# Nanobody edits at a tryptophan-bearing site on RsfS

A tryptophan projects from a strand of RsfS, the ribosomal silencing factor of Profftella, amid hydrophobic and charged side chains. This site was the target for a nanobody, edited one residue at a time. No assay was performed, so all structures and effects on binding described here are model predictions.

Target sequence (possibly one domain of the protein): MNINKRQIMVIKILKDIKAQDIKVYDTSNLTNLFDRITIASGSSKRQINALAVSIRKNIKNINNNIVNIEGKKSSEWLLLDLGDIIIHIMNPYIRNMYNLEEIWGEKEIKFN

Starting nanobody: EVQLVESGGGLVQAGGSLRLSCVASGIDISDDMIAWYRQPPGNERDWVATILLRYPYYADSVKGRFTVSRDNAKNTLYLQMNSLEPEDTATYYCWDQPRKIWGQGTLVTVSS

Here is the predicted structure of the unmutated complex.
């Protein structure tokens, strides 16, 4: 499965479970470890967990293995590493405090 | 009291290497978002590199030459600078993004 098909699947899950402020960034010029960031907001720990669990359930990483979910900030920030895409699902307050997008801002990729 | 203290700066010839350290006190910086910035003489402060959790990101001008790393046991962020160029001459600062704390800076001078 190519990166665009995997990316489309991620975005569909995020939208279906009503994640907010979904952004995708091309990070290939910033690091050699992966190619894209997908970041989205969830309004509760329950929603953030549901988003992450649904992604893990339906999408394999680049090596066709199960995706691990990594938790920070009492599960108000979950990270999933697909190998080529890193996904951050964050409480909006935590997302604003860290302002991750400042690093990536000029590299946004639009997905509908 | 929260402090970030940089060290390791100095005078080095072009093509040389230096390793900068940023030691944190009063906070635990493990698995946080910490960055290196630099301010060339008479210029504004520029982003150099960030480590976010376990993923490093680099400005184009340093990618492939600089490596950011973190030693959580020592509460220390490192910047390994290789193949230094005169344009790398600057005061280097570490920055804790979520707490918005700057260090005092360490001067790096690269002679031609």
């Amino acid at each position: 499965m190519n990166i665009n098909k995997r990316q489309i699947m991620v975005i569909k899950i995020l939208k279906d479970i009503k994640a907010q402020d979904i952004k995708v960034y091309d990070t290939s010029n910033l690091t050699n470890l992966f190619d894209r960031i997908t970041i989205a907001s969830g309004s509760s720990k329950r929603q953030i967990n549901a988003l992450a669990v649904s992604i893990r359930k339906n999408i394999k990483n680049i090596n066709n293995n199960i995706v691990n979910i990594e938790g920070k900030k009492s599960s108000e920030w979950l990270l999933l590493d697909l190998g080529d895409i890193i996904i951050h699902i964050m409480n909006p307050y935590i997302r604003n405090m860290y302002n991750l997008e400042e690093i990536w801002g000029e590299k946004e990729i639009k997905f509908n | 009291e929260v402090q970030l203290v940089e060290s390791g700066g100095g005078l080095v010839q072009a093509g040389g290497s230096l390793r900068l350290s940023c030691v944190a006190s009063g906070i635990d910086i493990s698995d946080d978002m910490i960055a290196w910035y630099r301010q060339p003489p008479g210029n504004e402060r520029d982003w150099v590199a960030t480590i976010l959790l376990r993923y490093p990101y680099y400005a184009d001008s340093v990618k492939g030459r600089f490596t950011v790393s973190r030693d959580n046991a020592k509460n220390t962020l490192y910047l390994q600078m290789n193949s230094l160029e005169p344009e790398d001459t600057a005061t280097y600062y570490c920055w804790d993004q979520p707490r918005k704390i700057w260090g005092q800076g360490t001067l790096v001078t690269v002679s031609s």

Numbering is sequential along each chain and follows no antibody scheme. Each variant was compared with the parent sequence, meaning the best design up to that point.

## Asp32 to Ser

Binder Asp32, in CDR1, lay against target Tyr98 and hydrogen-bonded to it. Serine was predicted to be tolerated without a clear gain, so the parent sequence stayed. Ser32 only grazed target Lys72 and Tyr98, but the backbones of binder Ser30 and Asp31 formed hydrogen bonds to those residues, respectively, which may have compensated.

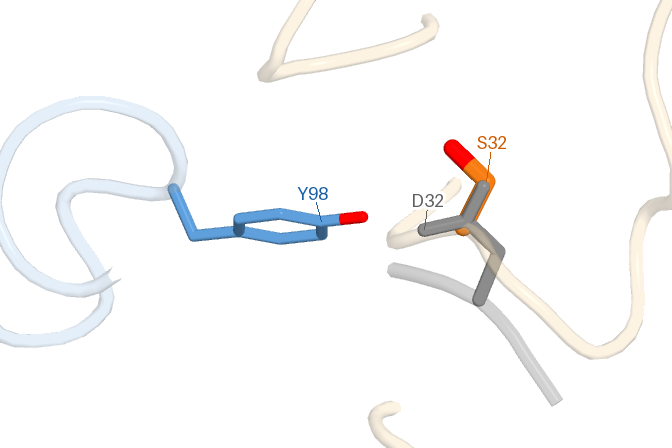
Asp32 to Ser near target Tyr98, with the old side chain gray, the new one orange and the target blue. In every panel, a dashed line is a polar contact in that particular model; the text counts only contacts that most of the models share.

## Tyr57 to Trp

In CDR2, binder Tyr57 nestled among target Leu30, Thr31, Phe34, Ile103 and Trp104. Tryptophan was predicted to be severely damaging. No reliable bound structure emerged, possibly because the larger ring did not fit this hydrophobic pocket.

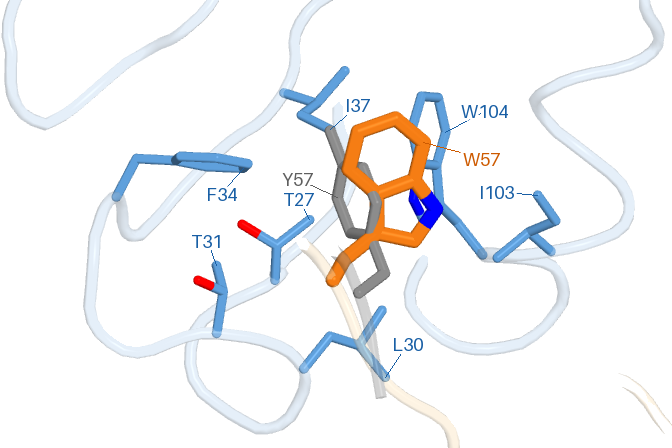
Tyr57 to Trp among target Leu30, Thr31, Phe34, Ile103 and Trp104.

## Leu53 to Ser

Binder Leu53, also in CDR2, rested on target Lys72 and Trp77. With serine, the modelled interface deteriorated. Ser53 hydrogen-bonded to target Glu70, apparently a poor exchange for nonpolar contact with the tryptophan and lysine.

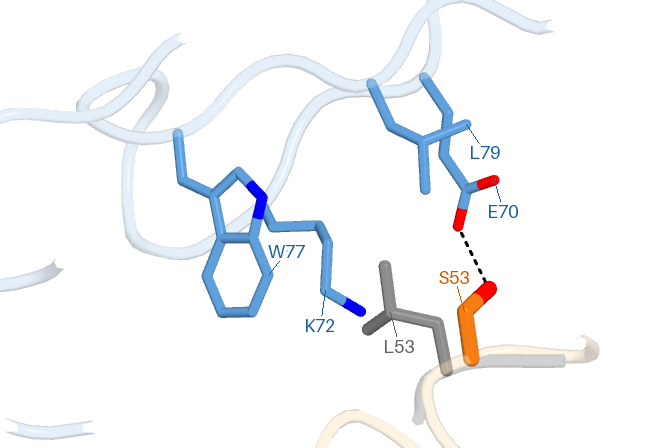
Leu53 to Ser beside target Glu70, Lys72, Trp77 and Leu79.

## Pro56 to Gly

Binder Pro56 touched target Leu33, and its backbone hydrogen-bonded to target Thr31. The glycine variant was inferior by the score. The hydrogen bond survived, but the Leu33 contact disappeared, as did packing between binder Trp47 and target Ile103. Greater flexibility in CDR2 may have contributed.

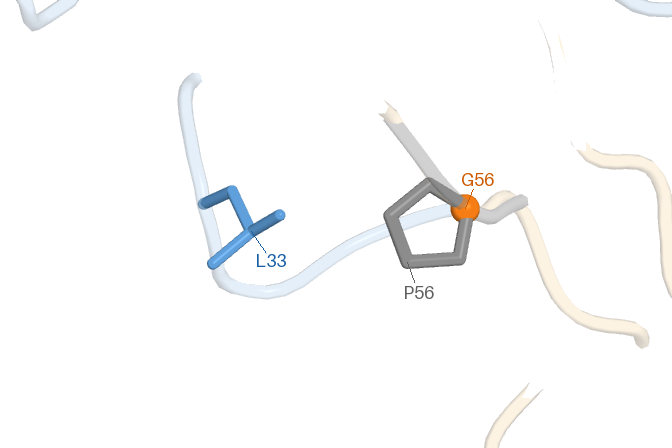
Pro56 to Gly next to target Leu33.

## Tyr57 to Phe

This edit removed only the hydroxyl from the binder ring lying among target Leu30, Thr31, Phe34, Ile103 and Trp104. The variant was far inferior by the score. The complex could not be modelled with confidence, and the parent's contacts, which included no hydrogen bond from that hydroxyl, did not explain why.

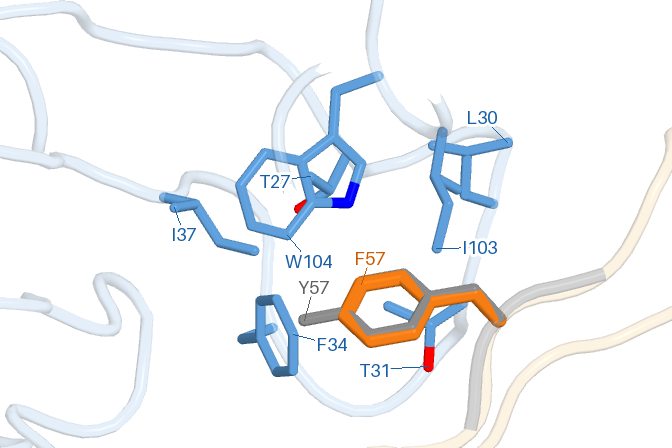
Tyr57 to Phe with target Leu30, Phe34, Ile37, Ile103 and Trp104.

## Leu52 to Gly

Binder Leu52 reached from CDR2 to target Trp77, Leu100 and Trp104. Glycine was expected to reduce affinity sharply and gave no dependable binding mode. Removing the side chain probably left a cavity between the target's strand and helical residues.

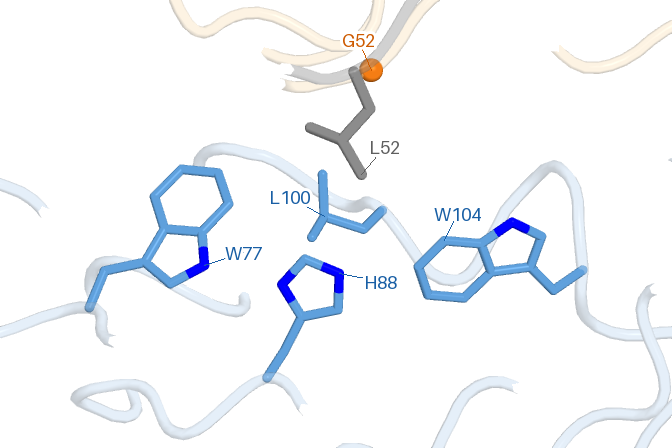
Leu52 to Gly near target Trp77, His88, Leu100 and Trp104.

## Pro98 to Glu

Binder Pro98, in CDR3, leaned on the target's helical Met97 and Tyr98. Glutamate was predicted to be highly damaging, and its placement remained uncertain. A flexible, charged side chain was presumably a poor substitute for a rigid ring on this largely nonpolar patch.

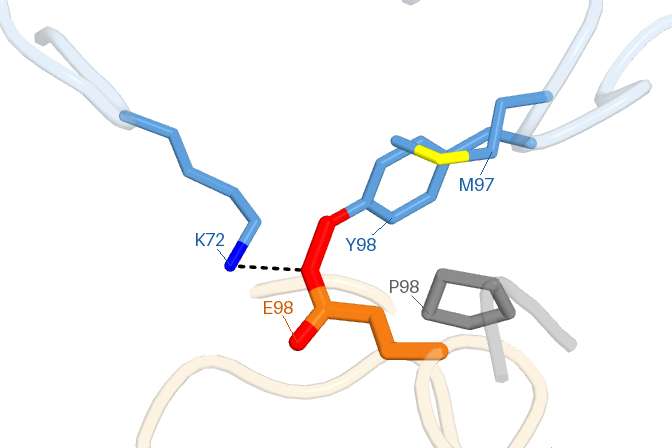
Pro98 to Glu beside target Lys72, Met97 and Tyr98.

## Leu53 to Gly

This edit deleted the binder side chain that covered target Lys72 and Trp77. The modelled interface deteriorated greatly, leaving no trustworthy complex. Together with the serine variant, this suggested that the position needed nonpolar bulk.

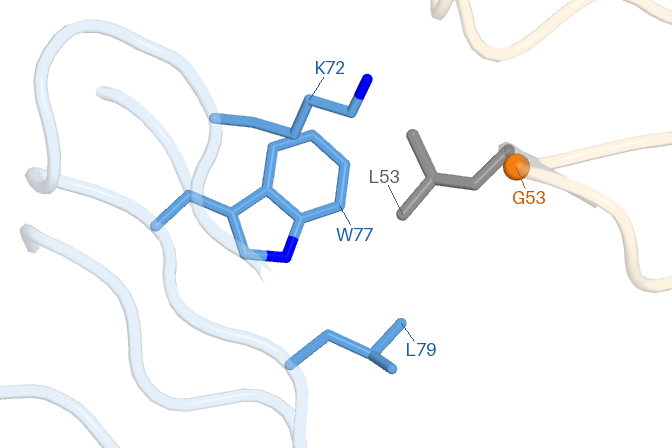
Leu53 to Gly, laid onto the earlier design's pose, with target Lys72, Trp77 and Leu79.

## Tyr55 to Phe

Binder Tyr55, in CDR2, contacted target Phe34, Leu79 and Ile86 while hydrogen-bonding to Asp81. A steep loss of affinity was predicted for phenylalanine. No convincing complex was obtained, perhaps because the ring could no longer offer Asp81 a hydroxyl.

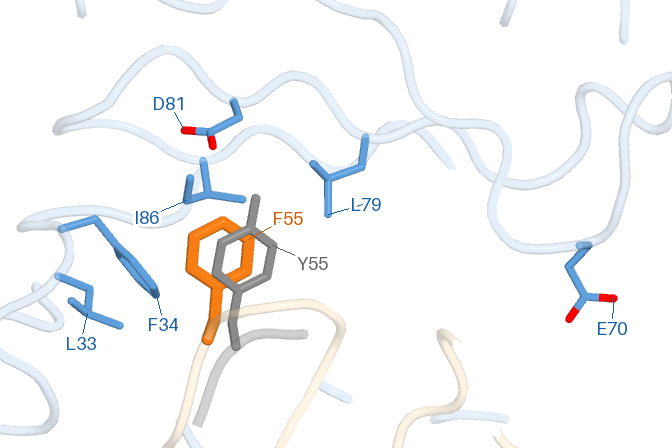
Tyr55 to Phe among target Phe34, Leu79, Asp81 and Ile86.

## Arg54 to Asp

Binder Arg54, in CDR2, formed salt bridges with target Glu70 and Asp81. Reversing its charge was predicted to be damaging. Asp54 made only glancing contact with target Leu33, and the acidic pair probably repelled it.

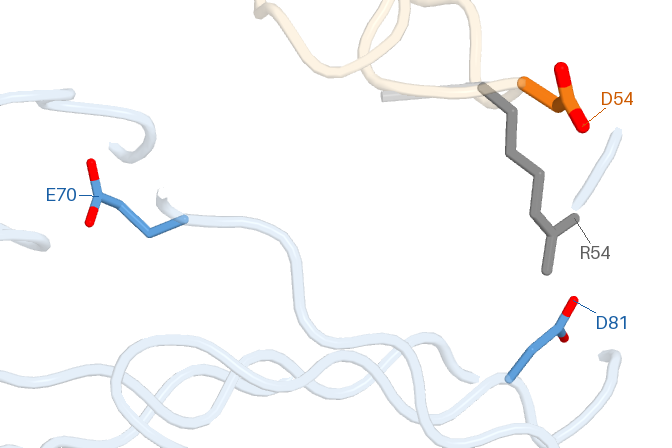
Arg54 to Asp near target Glu70 and Asp81.

## Arg54 to Tyr

Here a neutral aromatic ring replaced the binder arginine that bridged target Glu70 and Asp81. The modelled interface deteriorated. Tyr54 merely brushed target Leu33 and Asp81, and binder Asp32 lost its hydrogen bond to target Tyr98. Bulk and a hydroxyl apparently could not replace the salt bridges.

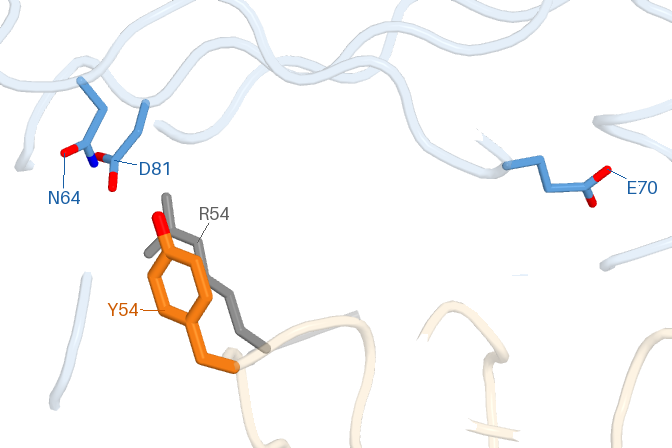
Arg54 to Tyr with target Asn64, Glu70 and Asp81.

## Leu53 to Phe

The binder leucine on target Lys72 and Trp77 was exchanged for an aromatic residue. This was expected to enhance affinity, and the variant became the parent sequence. Phe53 kept both contacts and also reached target Leu79. Broader nonpolar coverage was the likely reason, consistent with the losses for serine and glycine.

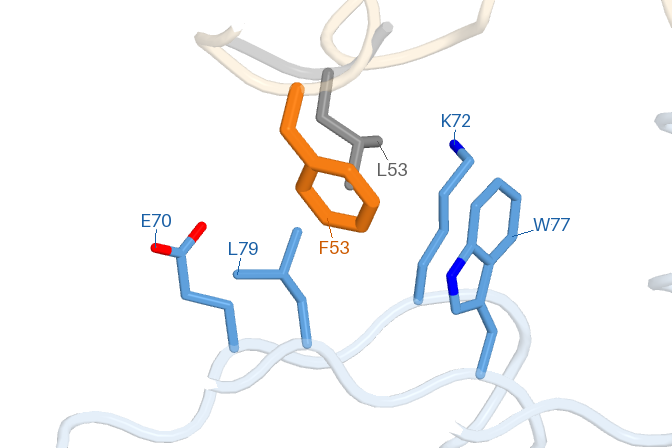
Leu53 to Phe beside target Glu70, Lys72, Trp77 and Leu79.

## Pro56 to Val

Valine replaced the binder proline that touched target Leu33 and made a backbone hydrogen bond to Thr31. The edit was predicted to be damaging. Val56 kept the bond but missed Leu33, and binder Lys63, in the framework, lost its hydrogen bond to the target Ser28 backbone and its packing against Asn29. As with glycine, the result suggested that proline's ring helped seat CDR2 against this target loop.

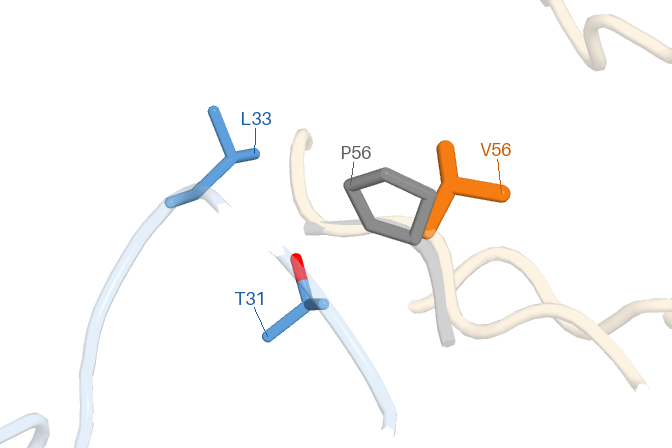
Pro56 to Val next to target Thr31 and Leu33.

## Tyr57 to Phe alongside Phe53

In the parent sequence carrying Phe53, binder Tyr57 contacted target Leu30, Phe34, Ile103 and Trp104. With phenylalanine the modelled interface improved, and this variant became the parent sequence. Phe57 gave up Ile103 but gained Thr31 and Ile37, while binder Asp31 and Asp32 formed salt bridges with target Lys72 and Lys73, respectively.

The ring may have settled more comfortably without its hydroxyl. However, the same edit had scored far worse alongside Leu53, so any benefit depended on context, in a way the contacts did not explain.

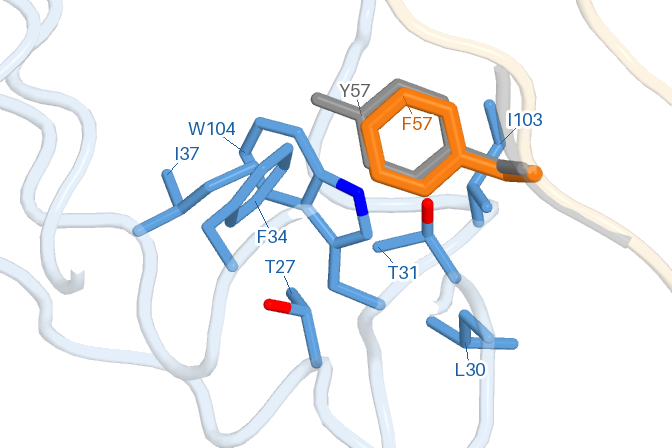
Tyr57 to Phe among target Leu30, Thr31, Phe34, Ile37, Ile103 and Trp104.

## Gln97 to His

Binder Gln97, in CDR3, lay against target Tyr98 and hydrogen-bonded to its backbone. Histidine was far inferior by the score, although it preserved both interactions. Binder Asp32 lost its salt bridge to target Lys73 and its packing on Tyr98, and binder Lys100 lost a hydrogen bond to the target Met97 backbone. The stiffer ring may have disturbed its neighbors.

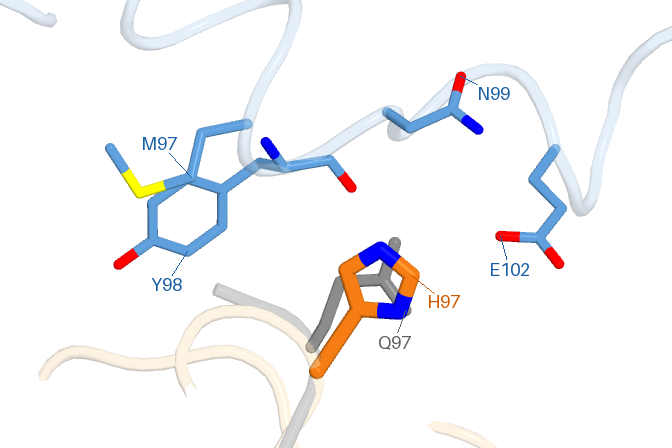
Gln97 to His near target Met97, Tyr98, Asn99 and Glu102.

## Tyr55 to Val

A short, branched side chain replaced the binder tyrosine that touched target Phe34, Leu79 and Ile86 and bonded to Asp81. Valine was predicted to be very damaging and yielded no credible complex. Like phenylalanine it lacked the hydroxyl, and it probably underfilled the pocket too.

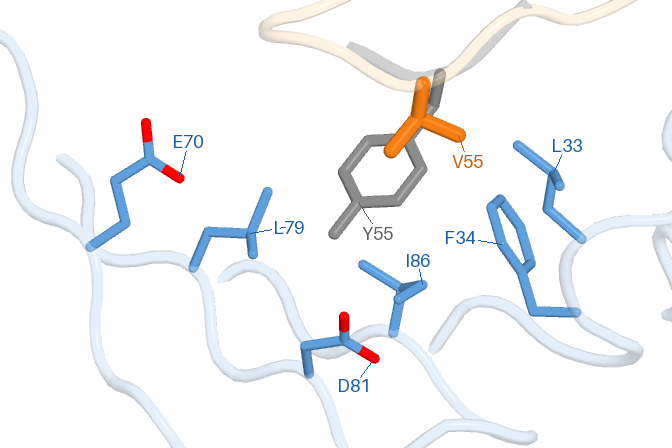
Tyr55 to Val among target Phe34, Leu79, Asp81 and Ile86.

## Arg54 to Lys

This edit kept a positive charge at the binder position paired with target Glu70 and Asp81. Lysine was expected to reduce affinity, and the parent sequence stayed. Lys54 formed neither salt bridge and only skimmed target Leu33. Arginine's broad guanidinium group therefore seemed to matter beyond its charge.

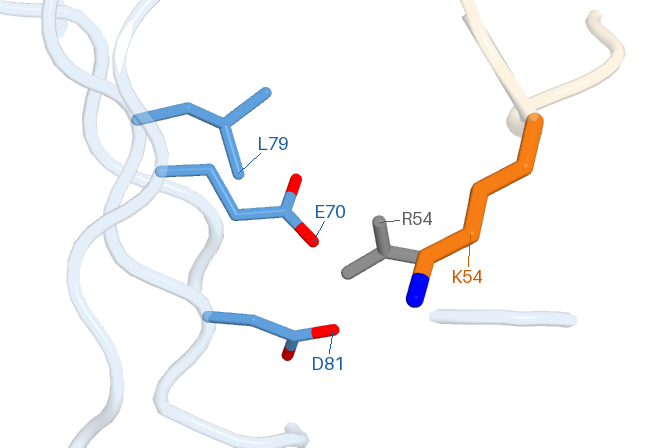
Arg54 to Lys with target Glu70, Leu79 and Asp81.

## The resulting design

The best design carried Leu53 to Phe and Tyr57 to Phe. It was far superior to the start by the score, and its interface was predicted with confidence.

Final nanobody: EVQLVESGGGLVQAGGSLRLSCVASGIDISDDMIAWYRQPPGNERDWVATILFRYPFYADSVKGRFTVSRDNAKNTLYLQMNSLEPEDTATYYCWDQPRKIWGQGTLVTVSS

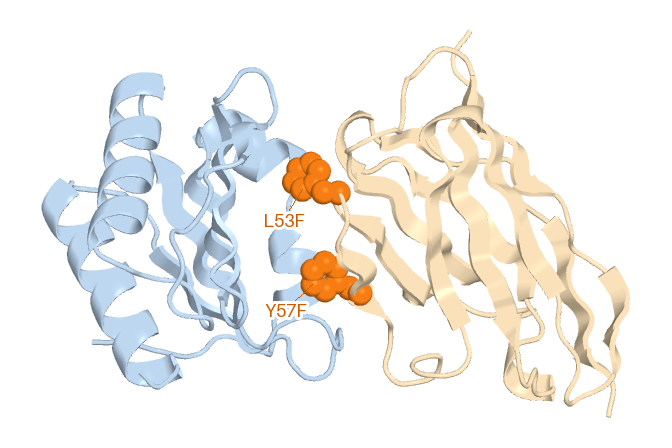
The whole final complex, with the target pale blue, the binder pale orange and the side chains changed from the start as orange spheres.

## What this target wants from a binder

The predictions favored an interface carried largely by CDR2. Nonpolar side chains suited the surface around target Trp77, with binder Leu52 reaching Leu100 and Phe53 covering Lys72 and Leu79. The acidic patch favored specific partners: binder Arg54 for target Glu70 and Asp81, and Tyr55 for Asp81 and the adjacent hydrophobic pocket. Binder Pro56 suited the target loop at Thr31 and Leu33. Between target Phe34 and Trp104, a single aromatic ring was preferred at binder position 57, with phenylalanine ahead of tyrosine only alongside Phe53.

Around target Tyr98, the predictions favored keeping binder Gln97 and Pro98, while position 32 accepted serine in the starting design. They argued against small residues at binder positions 52 and 53, tryptophan at 57, histidine at 97 and glutamate at 98, and against assuming that conservative swaps at 54 or 55 are safe.